Mutating a nanobody against a DUF2171 domain

The target is a DUF2171 domain-containing protein from Novosphingobium ginsenosidimutans: MGGEPGQQGSLGEQIREHMRVVDAEGTQIGTVDSFENDQIKLTRSGSSDGEHHYLPIDRVAGIEGETIRLHETGQSVFGNNGS

The starting nanobody, numbered sequentially along its chain: QVQLVESGGGLVQAGGSLRLSCGASGTDFIFDFNGWYRQASGKQRELVASIFSSGNTLYADSVKGRFTISRDNAKNTVYLQMNSLKPEDTAVYYCKAVDYPPHGAVDYWGQGTQVTVSS

Modelled complex:
């Protein structure tokens, strides 16, 4: 699985398969499977219910190395308003 | 009340440029996320470019190298500079902003502005 070469839109090129996703407190909530449109798809193996979860890109606070940090904790990290 | 208002859309020849603006009113705070989305006729809405309060940006592959998102915090305005426009860039462009109050994210959307690129 190849990444895109070059330097354009730094955040989009930094989101890659296998990156860890942590909440605002540093707790790992999943691992990146893919980036689709404005959604980060998390792997099934990293979820508690065995299903892919989707994380809207607008929940991302920053990226450090292979780790994506989110603004929030708990279920609100997935961008639903309580569902 | 927070309102987002897009401007700068219009008709342009292929190879031309446009600059879209998204002004925010009803607030004096800086959004944590600003994004431009577009929806062409018969297609799903897609993210075009986004900018975070950190300054990090993200672009769709189809616009990389041609479009630049920027933010002027003093004017509470986000811009999308669109260069080397192609007919496939024809769409309604929407701006989005997200704020993180203590109890979760609040999303704001503009009404959209039409961009039409003629060959």
């Amino acid at each position: 699985m190849g990444g895109e070469p070059g330097q354009q839109g730094s955040l989009g090129e930094q989101i890659r398969e296998h990156m860890r996703v942590v909440d605002a407190e540093g707790t790992q909530i999943g691992t990146v499977d893919s980036f689709e449109n404005d959604q980060i798809k998390l792997t099934r193996s990293g979820s508690s219910d065995g299903e892919h979860h989707y994380l809207p890109i607008d929940r991302v606070a920053g990226i450090e190395g292979e780790t994506i940090r989110l603004h929030e904790t708990g279920q609100s990290v997935f961008g639903n308003n309580g569902s | 009340q927070v309102q987002l208002v897009e401007s700068g859309g219009g008709l342009v020849q292929a190879g031309g440029s446009l600059r879209l603006s998204c002004g925010a009113s009803g607030t004096d705070f800086i959004f944590d996320f600003n994004g431009w989305y577009r929806q062409a006729s018969g297609k799903q809405r897609e993210l075009v470019a986004s900018i975070f309060s950190s300054g990090n940006t993200l672009y769709a592959d189809s616009v990389k190298g041609r479009f630049t998102i920027s933010r002027d915090n003093a004017k509470n305005t986000v811009y999308l500079q669109m260069n080397s426009l192609k007919p496939e860039d024809t769409a309604v462009y929407y701006c989005k902003a997200v704020d993180y109050p203590p109890h979760g994210a609040v999303d704001y959307w503009g009404q959209g502005t039409q961009v039409t690129v003629s060959s």

All structures and effects on binding described here come from a prediction model, not from laboratory measurement.

What happens when the nanobody's CDR2 takes two mutations, S to M at position 50 and F to L at position 52?

Prediction: The modelled interaction gets stronger, and this variant becomes the parent sequence. S50 had no steady contact, whereas M50 reaches the target's hydrophobic I57. L52 keeps phenylalanine's contact with target V60 but gives up I57. The pose also shifts, so neither mutation can take sole credit.

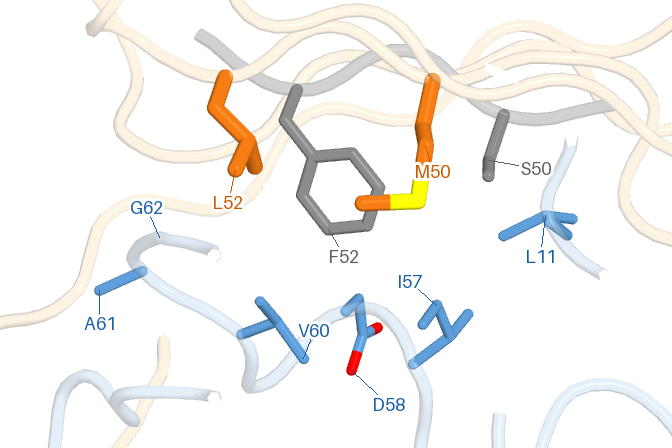
S to M at 50 and F to L at 52 near target I57 and V60, with old side chains gray, new ones orange and target residues blue. The close-ups each come from a single predicted structure, whose polar contacts are dashed; the description keeps to bonds found in a majority of the models.

What about T to A at position 57 of CDR2?

Prediction: The variant is predicted to bind far more tightly and is the new parent sequence. T57 only grazed target G9, but A57 forms a backbone-to-backbone hydrogen bond with it, and the nanobody's S53 now bonds to the backbone of target A61. The gain probably comes from this main-chain pairing.

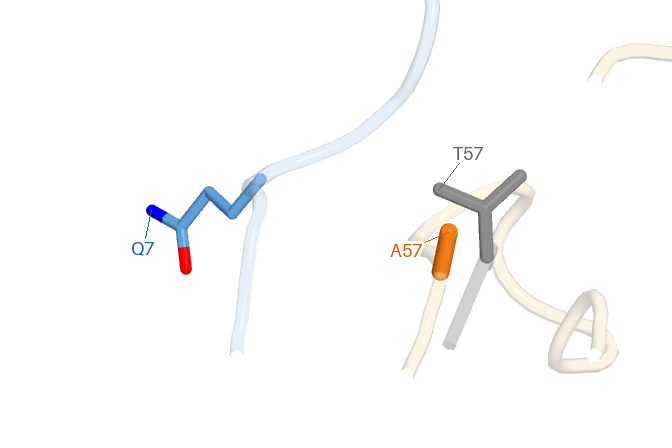
T to A at 57, with target Q7.

Does CDR2 have room for M to Y at position 50 together with N to Y at position 56?

Prediction: The pair is predicted to be very harmful and is dropped. M50 rested on target I57 and N56 on target Q7, but the variant cannot be placed reliably. Crowding by either ring is plausible, though unproven.

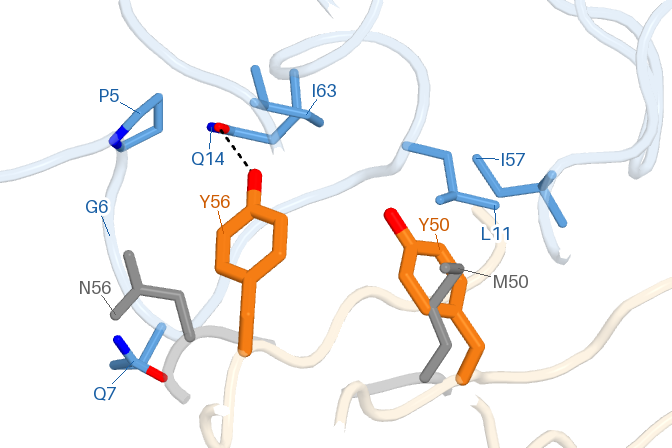
M to Y at 50 and N to Y at 56, with target Q7, L11 and I57.

How does A to I at position 57 fare alongside Y to T at position 100, in CDR3?

Prediction: The modelled interaction gets weaker, so the parent sequence stays. The new isoleucine keeps the backbone bond to target G9 and adds one to Q7. Y100 hydrogen-bonded to the target's R59 and D58 backbone, while the shorter threonine only touches H71 and E72. That loss may be responsible, but the mutations are not separated.

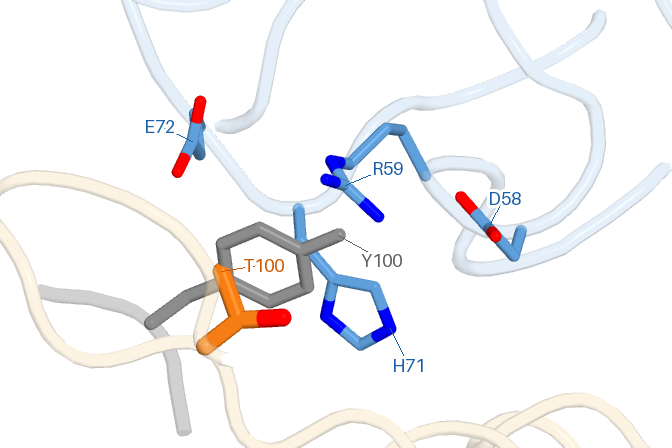
Y to T at 100, with target D58, R59, H71 and E72.

And Y to I at position 59 of CDR2?

Prediction: This is predicted to be harmless but no improvement, and is not kept. Like tyrosine, isoleucine lies against target Q8 and pairs its backbone with G9 and L11. Those bonds need no aromatic ring.

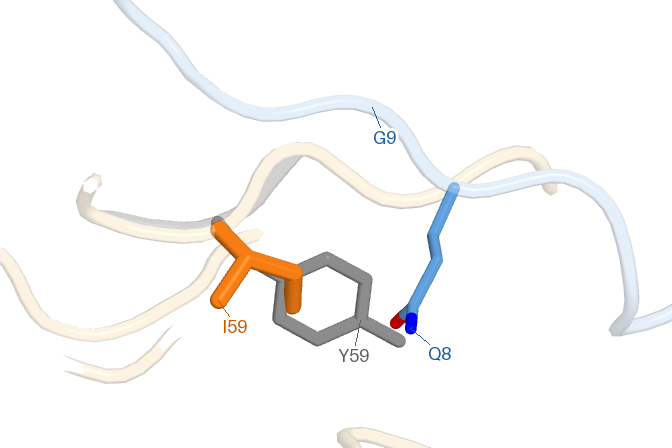
Y to I at 59, with target Q8 and G9.

What follows from S to D at position 53 in CDR2 plus V to I at position 98 in CDR3?

Prediction: Tighter binding is predicted, and both mutations enter the parent sequence. D53 keeps serine's main-chain pairing with target A61 and adds a salt bridge to R69, despite sitting near the negative E64. V98 had no steady partner, while the larger I98 reaches target D58, as does a new hydrogen bond from the nanobody's Y37. Either mutation could be contributing.

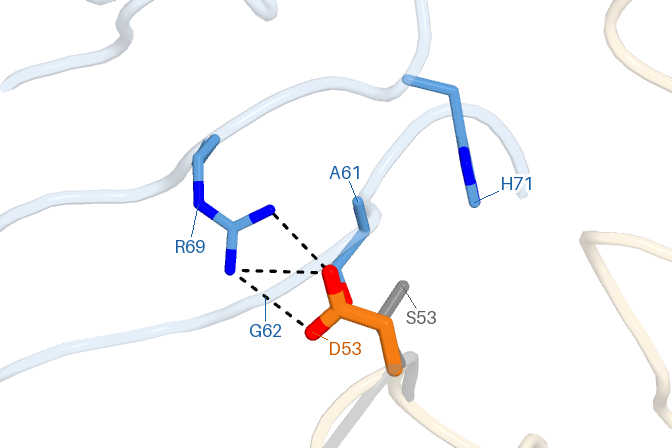
S to D at 53, with target A61 and R69.

What does Y to Q at position 100 do?

Prediction: The variant is predicted to bind more weakly and is set aside. Tyrosine engaged target D58, R59, H71 and E72, and glutamine holds none of them steadily. Polarity alone apparently cannot replace a broad ring that both packs and hydrogen-bonds.

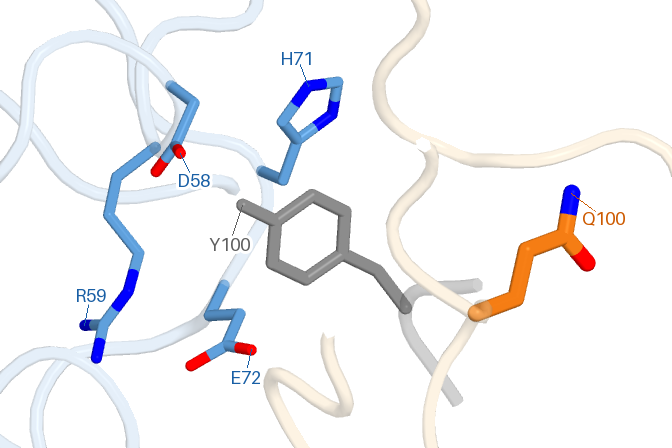
Y to Q at 100, with target D58, R59, H71 and E72.

With the target's acidic D58 nearby, what comes of F to R at position 33 in CDR1?

Prediction: The modelled interaction gets much weaker, and F33 stays. Phenylalanine lay against D58, but arginine bonds to the backbone of target V60 and forms no salt bridge. That bond seems a poor exchange for the ring's packing.

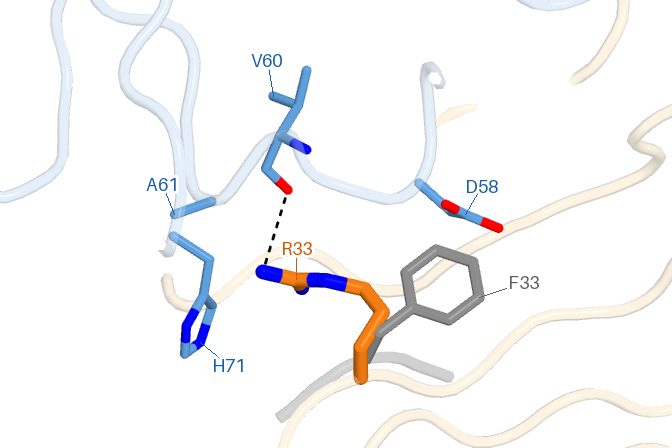
F to R at 33, with target D58 and V60.

What if Y to Q at position 59 comes with K to V at position 96 in CDR3?

Prediction: Much weaker binding is predicted, and neither is kept. Q59 preserves the backbone pairing with target L11, but valine cannot make lysine's salt bridge to target D58. The pose shifts, and the nanobody's M50 leaves target I57. Since position 59 has already tolerated a change, the lost charge is the likelier cause.

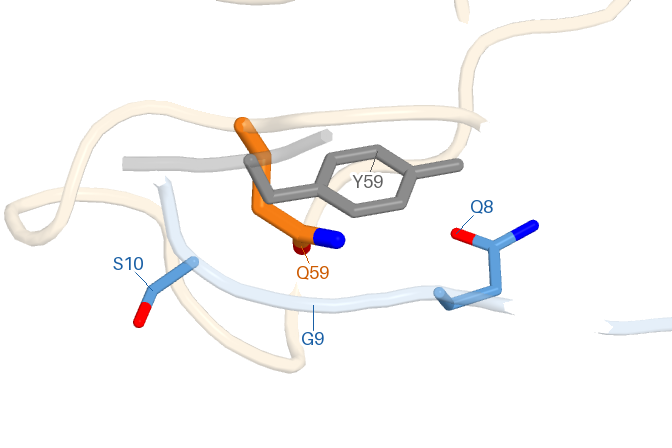
Y to Q at 59, with target Q8, G9 and S10.

How about L to Y at position 58 of CDR2?

Prediction: It is predicted to be harmful, so leucine remains. Tyrosine contacts the same target residues, L11, Q14 and I63, and adds a hydrogen bond to the I63 backbone. However, the nanobody's D53 loses its pairing with target A61, suggesting that the larger ring disturbs the neighbouring fit.

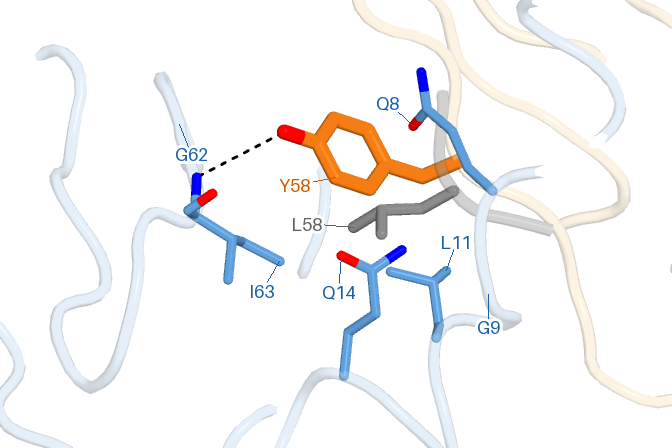
L to Y at 58, with target L11, Q14 and I63.

Does a charge matter, as in Y to D at position 59?

Prediction: Modelled binding is essentially unchanged, as is the parent sequence. Aspartate retains the backbone bond to target L11, pairs with G9 and hydrogen-bonds to Q8, while a few contacts elsewhere lapse. Again, the main chain appears to do the work here.

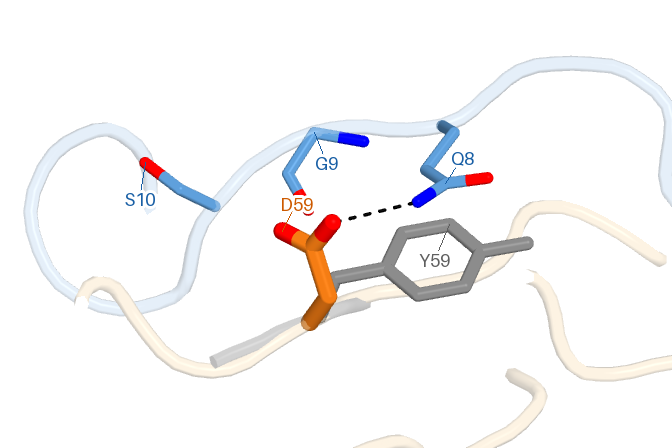
Y to D at 59, with target Q8, G9 and S10.

What is the effect of A to N at position 105 in CDR3?

Prediction: The mutation is predicted to be neutral and is not adopted. Alanine only skimmed target R59 and E72, and asparagine only skims E72, as expected at the rim of an interface.

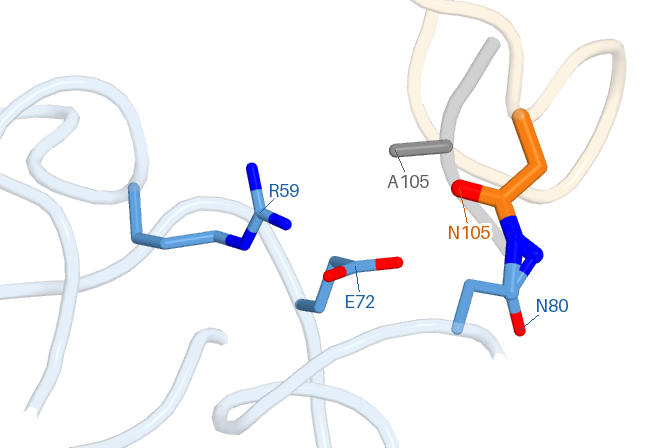
A to N at 105, with target R59 and E72.

What happens with L to D at position 52 and L to H at position 58?

Prediction: The variant is predicted to bind far more weakly and is discarded. In the parent sequence these leucines cover target G62 and the L11, Q14 and I63 patch, respectively. No dependable pose emerges without them, perhaps because polar groups are costly to bury on these largely nonpolar surfaces.

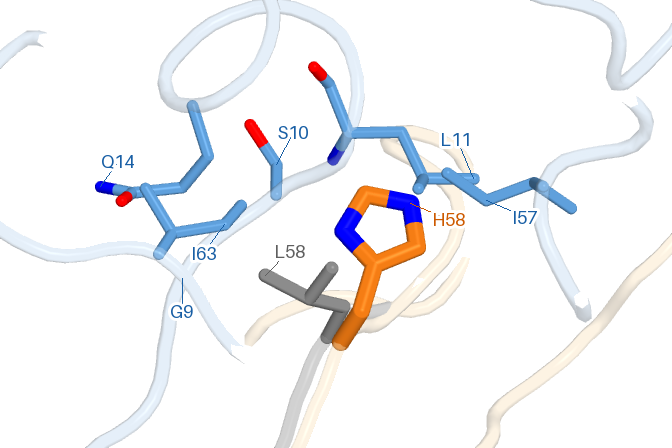
L to H at 58, laid onto the parent's pose, with target L11, Q14 and I63.

And L to N at position 52 with K to L at position 96?

Prediction: Together they are predicted to be very harmful, and the parent sequence stands. The model finds no trustworthy arrangement. Both the leucine on target G62 and the charge facing target D58 are gone, so the blame cannot be divided.

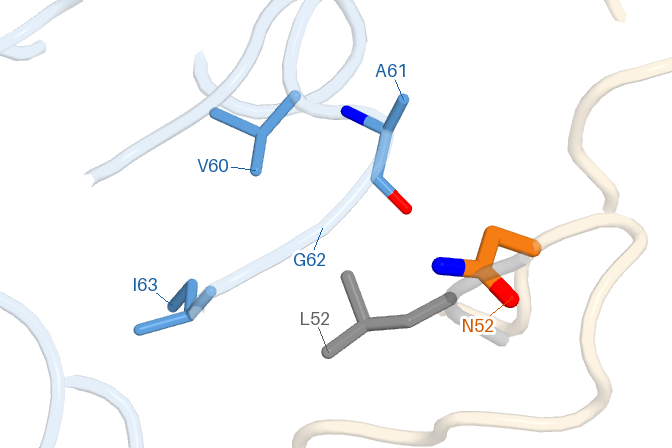
L to N at 52, laid onto the parent's pose, with target V60, A61, G62 and I63.

How does F to R at position 33 behave when joined by Y to L at position 59?

Prediction: The modelled interaction gets weaker, and the variant is left behind. R33 again trades packing on target D58 for a bond to the V60 backbone, while L59 maintains the pairing with target L11. The drop is smaller than with arginine alone, for reasons the contacts leave unclear.

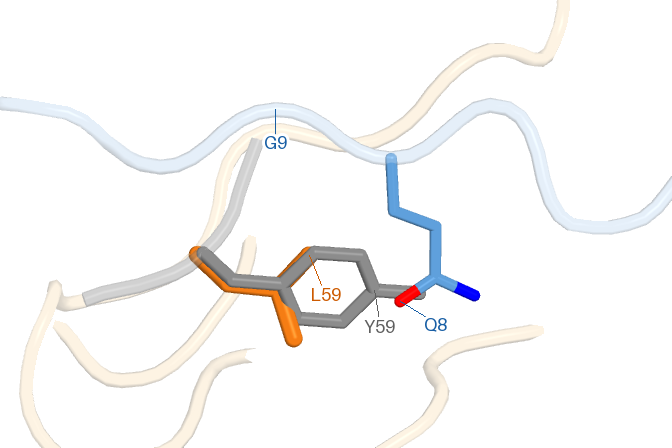
Y to L at 59, with target Q8 and G9.

What does L to P at position 52 bring?

Prediction: Far weaker binding is predicted, so L52 is retained. Leucine sat against target G62, whereas proline only brushes V60, A61 and G62, and the nanobody's D53 loses its salt bridge to target R69. Proline's constrained backbone may reshape the loop.

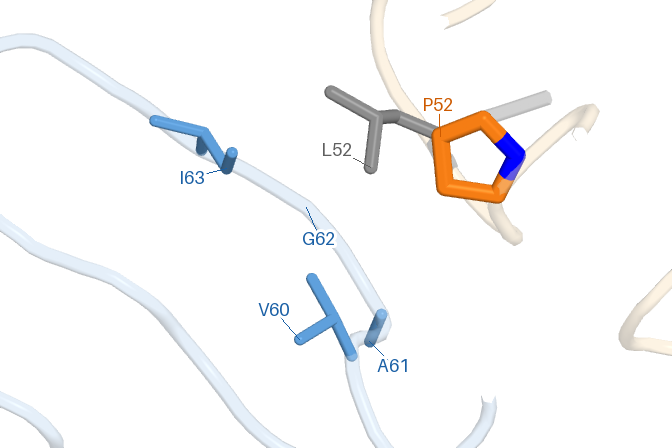
L to P at 52, with target V60, A61, G62 and I63.

What about K to A at position 96?

Prediction: This is predicted to be severely harmful, and lysine stays. Alanine cannot form the salt bridge to target D58, and the complex no longer settles into a reliable pose. This single mutation supports K96 as an anchor, and its loss could also explain the valine and leucine variants.

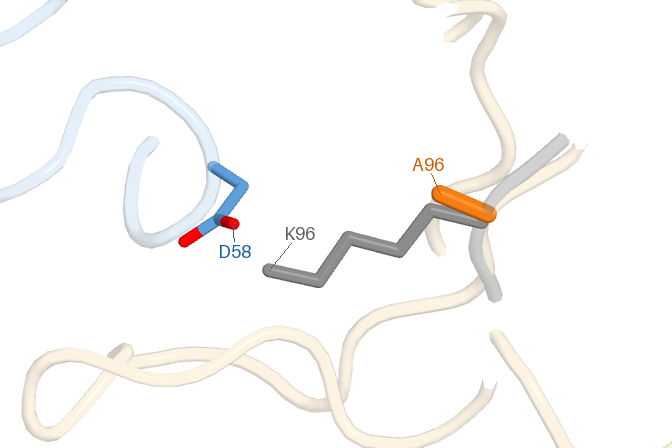
K to A at 96, laid onto the parent's pose, with target D58.

How do F to Y at position 33 and Y to R at position 100 work together?

Prediction: The variant is predicted to bind more weakly and is not carried forward. Y33 lies on target D58 just as phenylalanine did. R100 gains a salt bridge to target E72, but loses tyrosine's hydrogen bonds and brings positive charge close to target R59. Position 100 is therefore the likelier culprit.

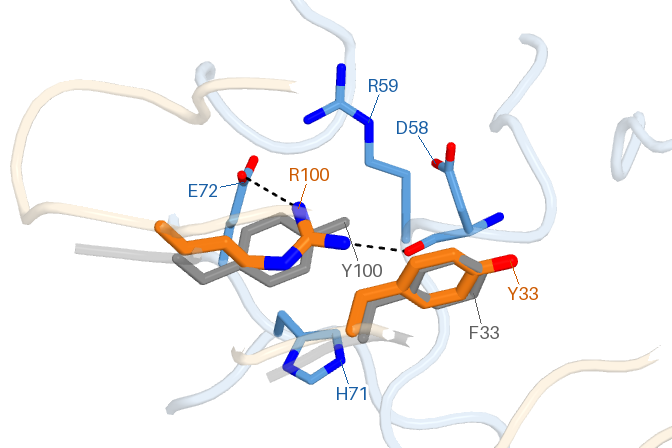
F to Y at 33 and Y to R at 100, with target D58, R59, H71 and E72.

The best design carries M50, L52, D53, A57 and I98. It has a confidently modelled interface and is predicted to bind far more tightly than the starting nanobody: QVQLVESGGGLVQAGGSLRLSCGASGTDFIFDFNGWYRQASGKQRELVAMILDSGNALYADSVKGRFTISRDNAKNTVYLQMNSLKPEDTAVYYCKAIDYPPHGAVDYWGQGTQVTVSS

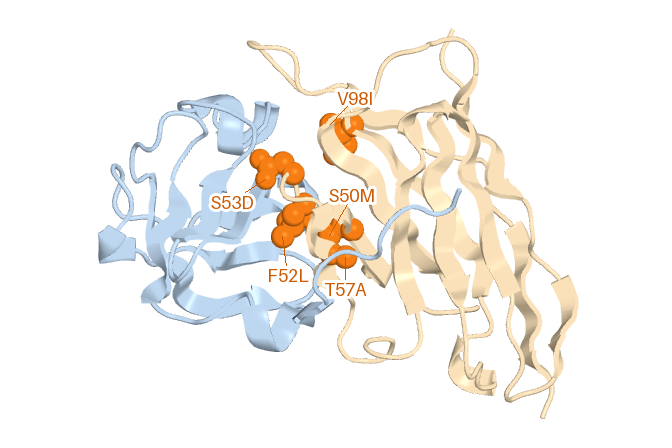
The final complex, with the target pale blue, the nanobody pale orange and the mutated side chains as orange spheres.

So what does this target want? The predictions favor a nanobody that surrounds target D58, with lysine at 96 for the salt bridge and phenylalanine at 33 for packing, joined by Y37 and I98. They favor tyrosine at 100, spanning target D58, R59, H71 and E72.

In CDR2, they favor alanine at 57 and flexible nonpolar side chains elsewhere: M50 on target I57, L52 on G62, and L58 on L11 and I63. Aspartate at 53 suits target R69, although it arrived together with I98. Position 59 binds mainly through its backbone and tolerates varied side chains, and peripheral 105 accepts asparagine.

The predictions argue against removing the charge at 96, putting arginine at 33, replacing the tyrosine at 100, or placing proline at 52 or tyrosine at 58. Polar residues at 52 and 58, and tyrosines at 50 and 56, also look unfavorable, though they were tried only in pairs.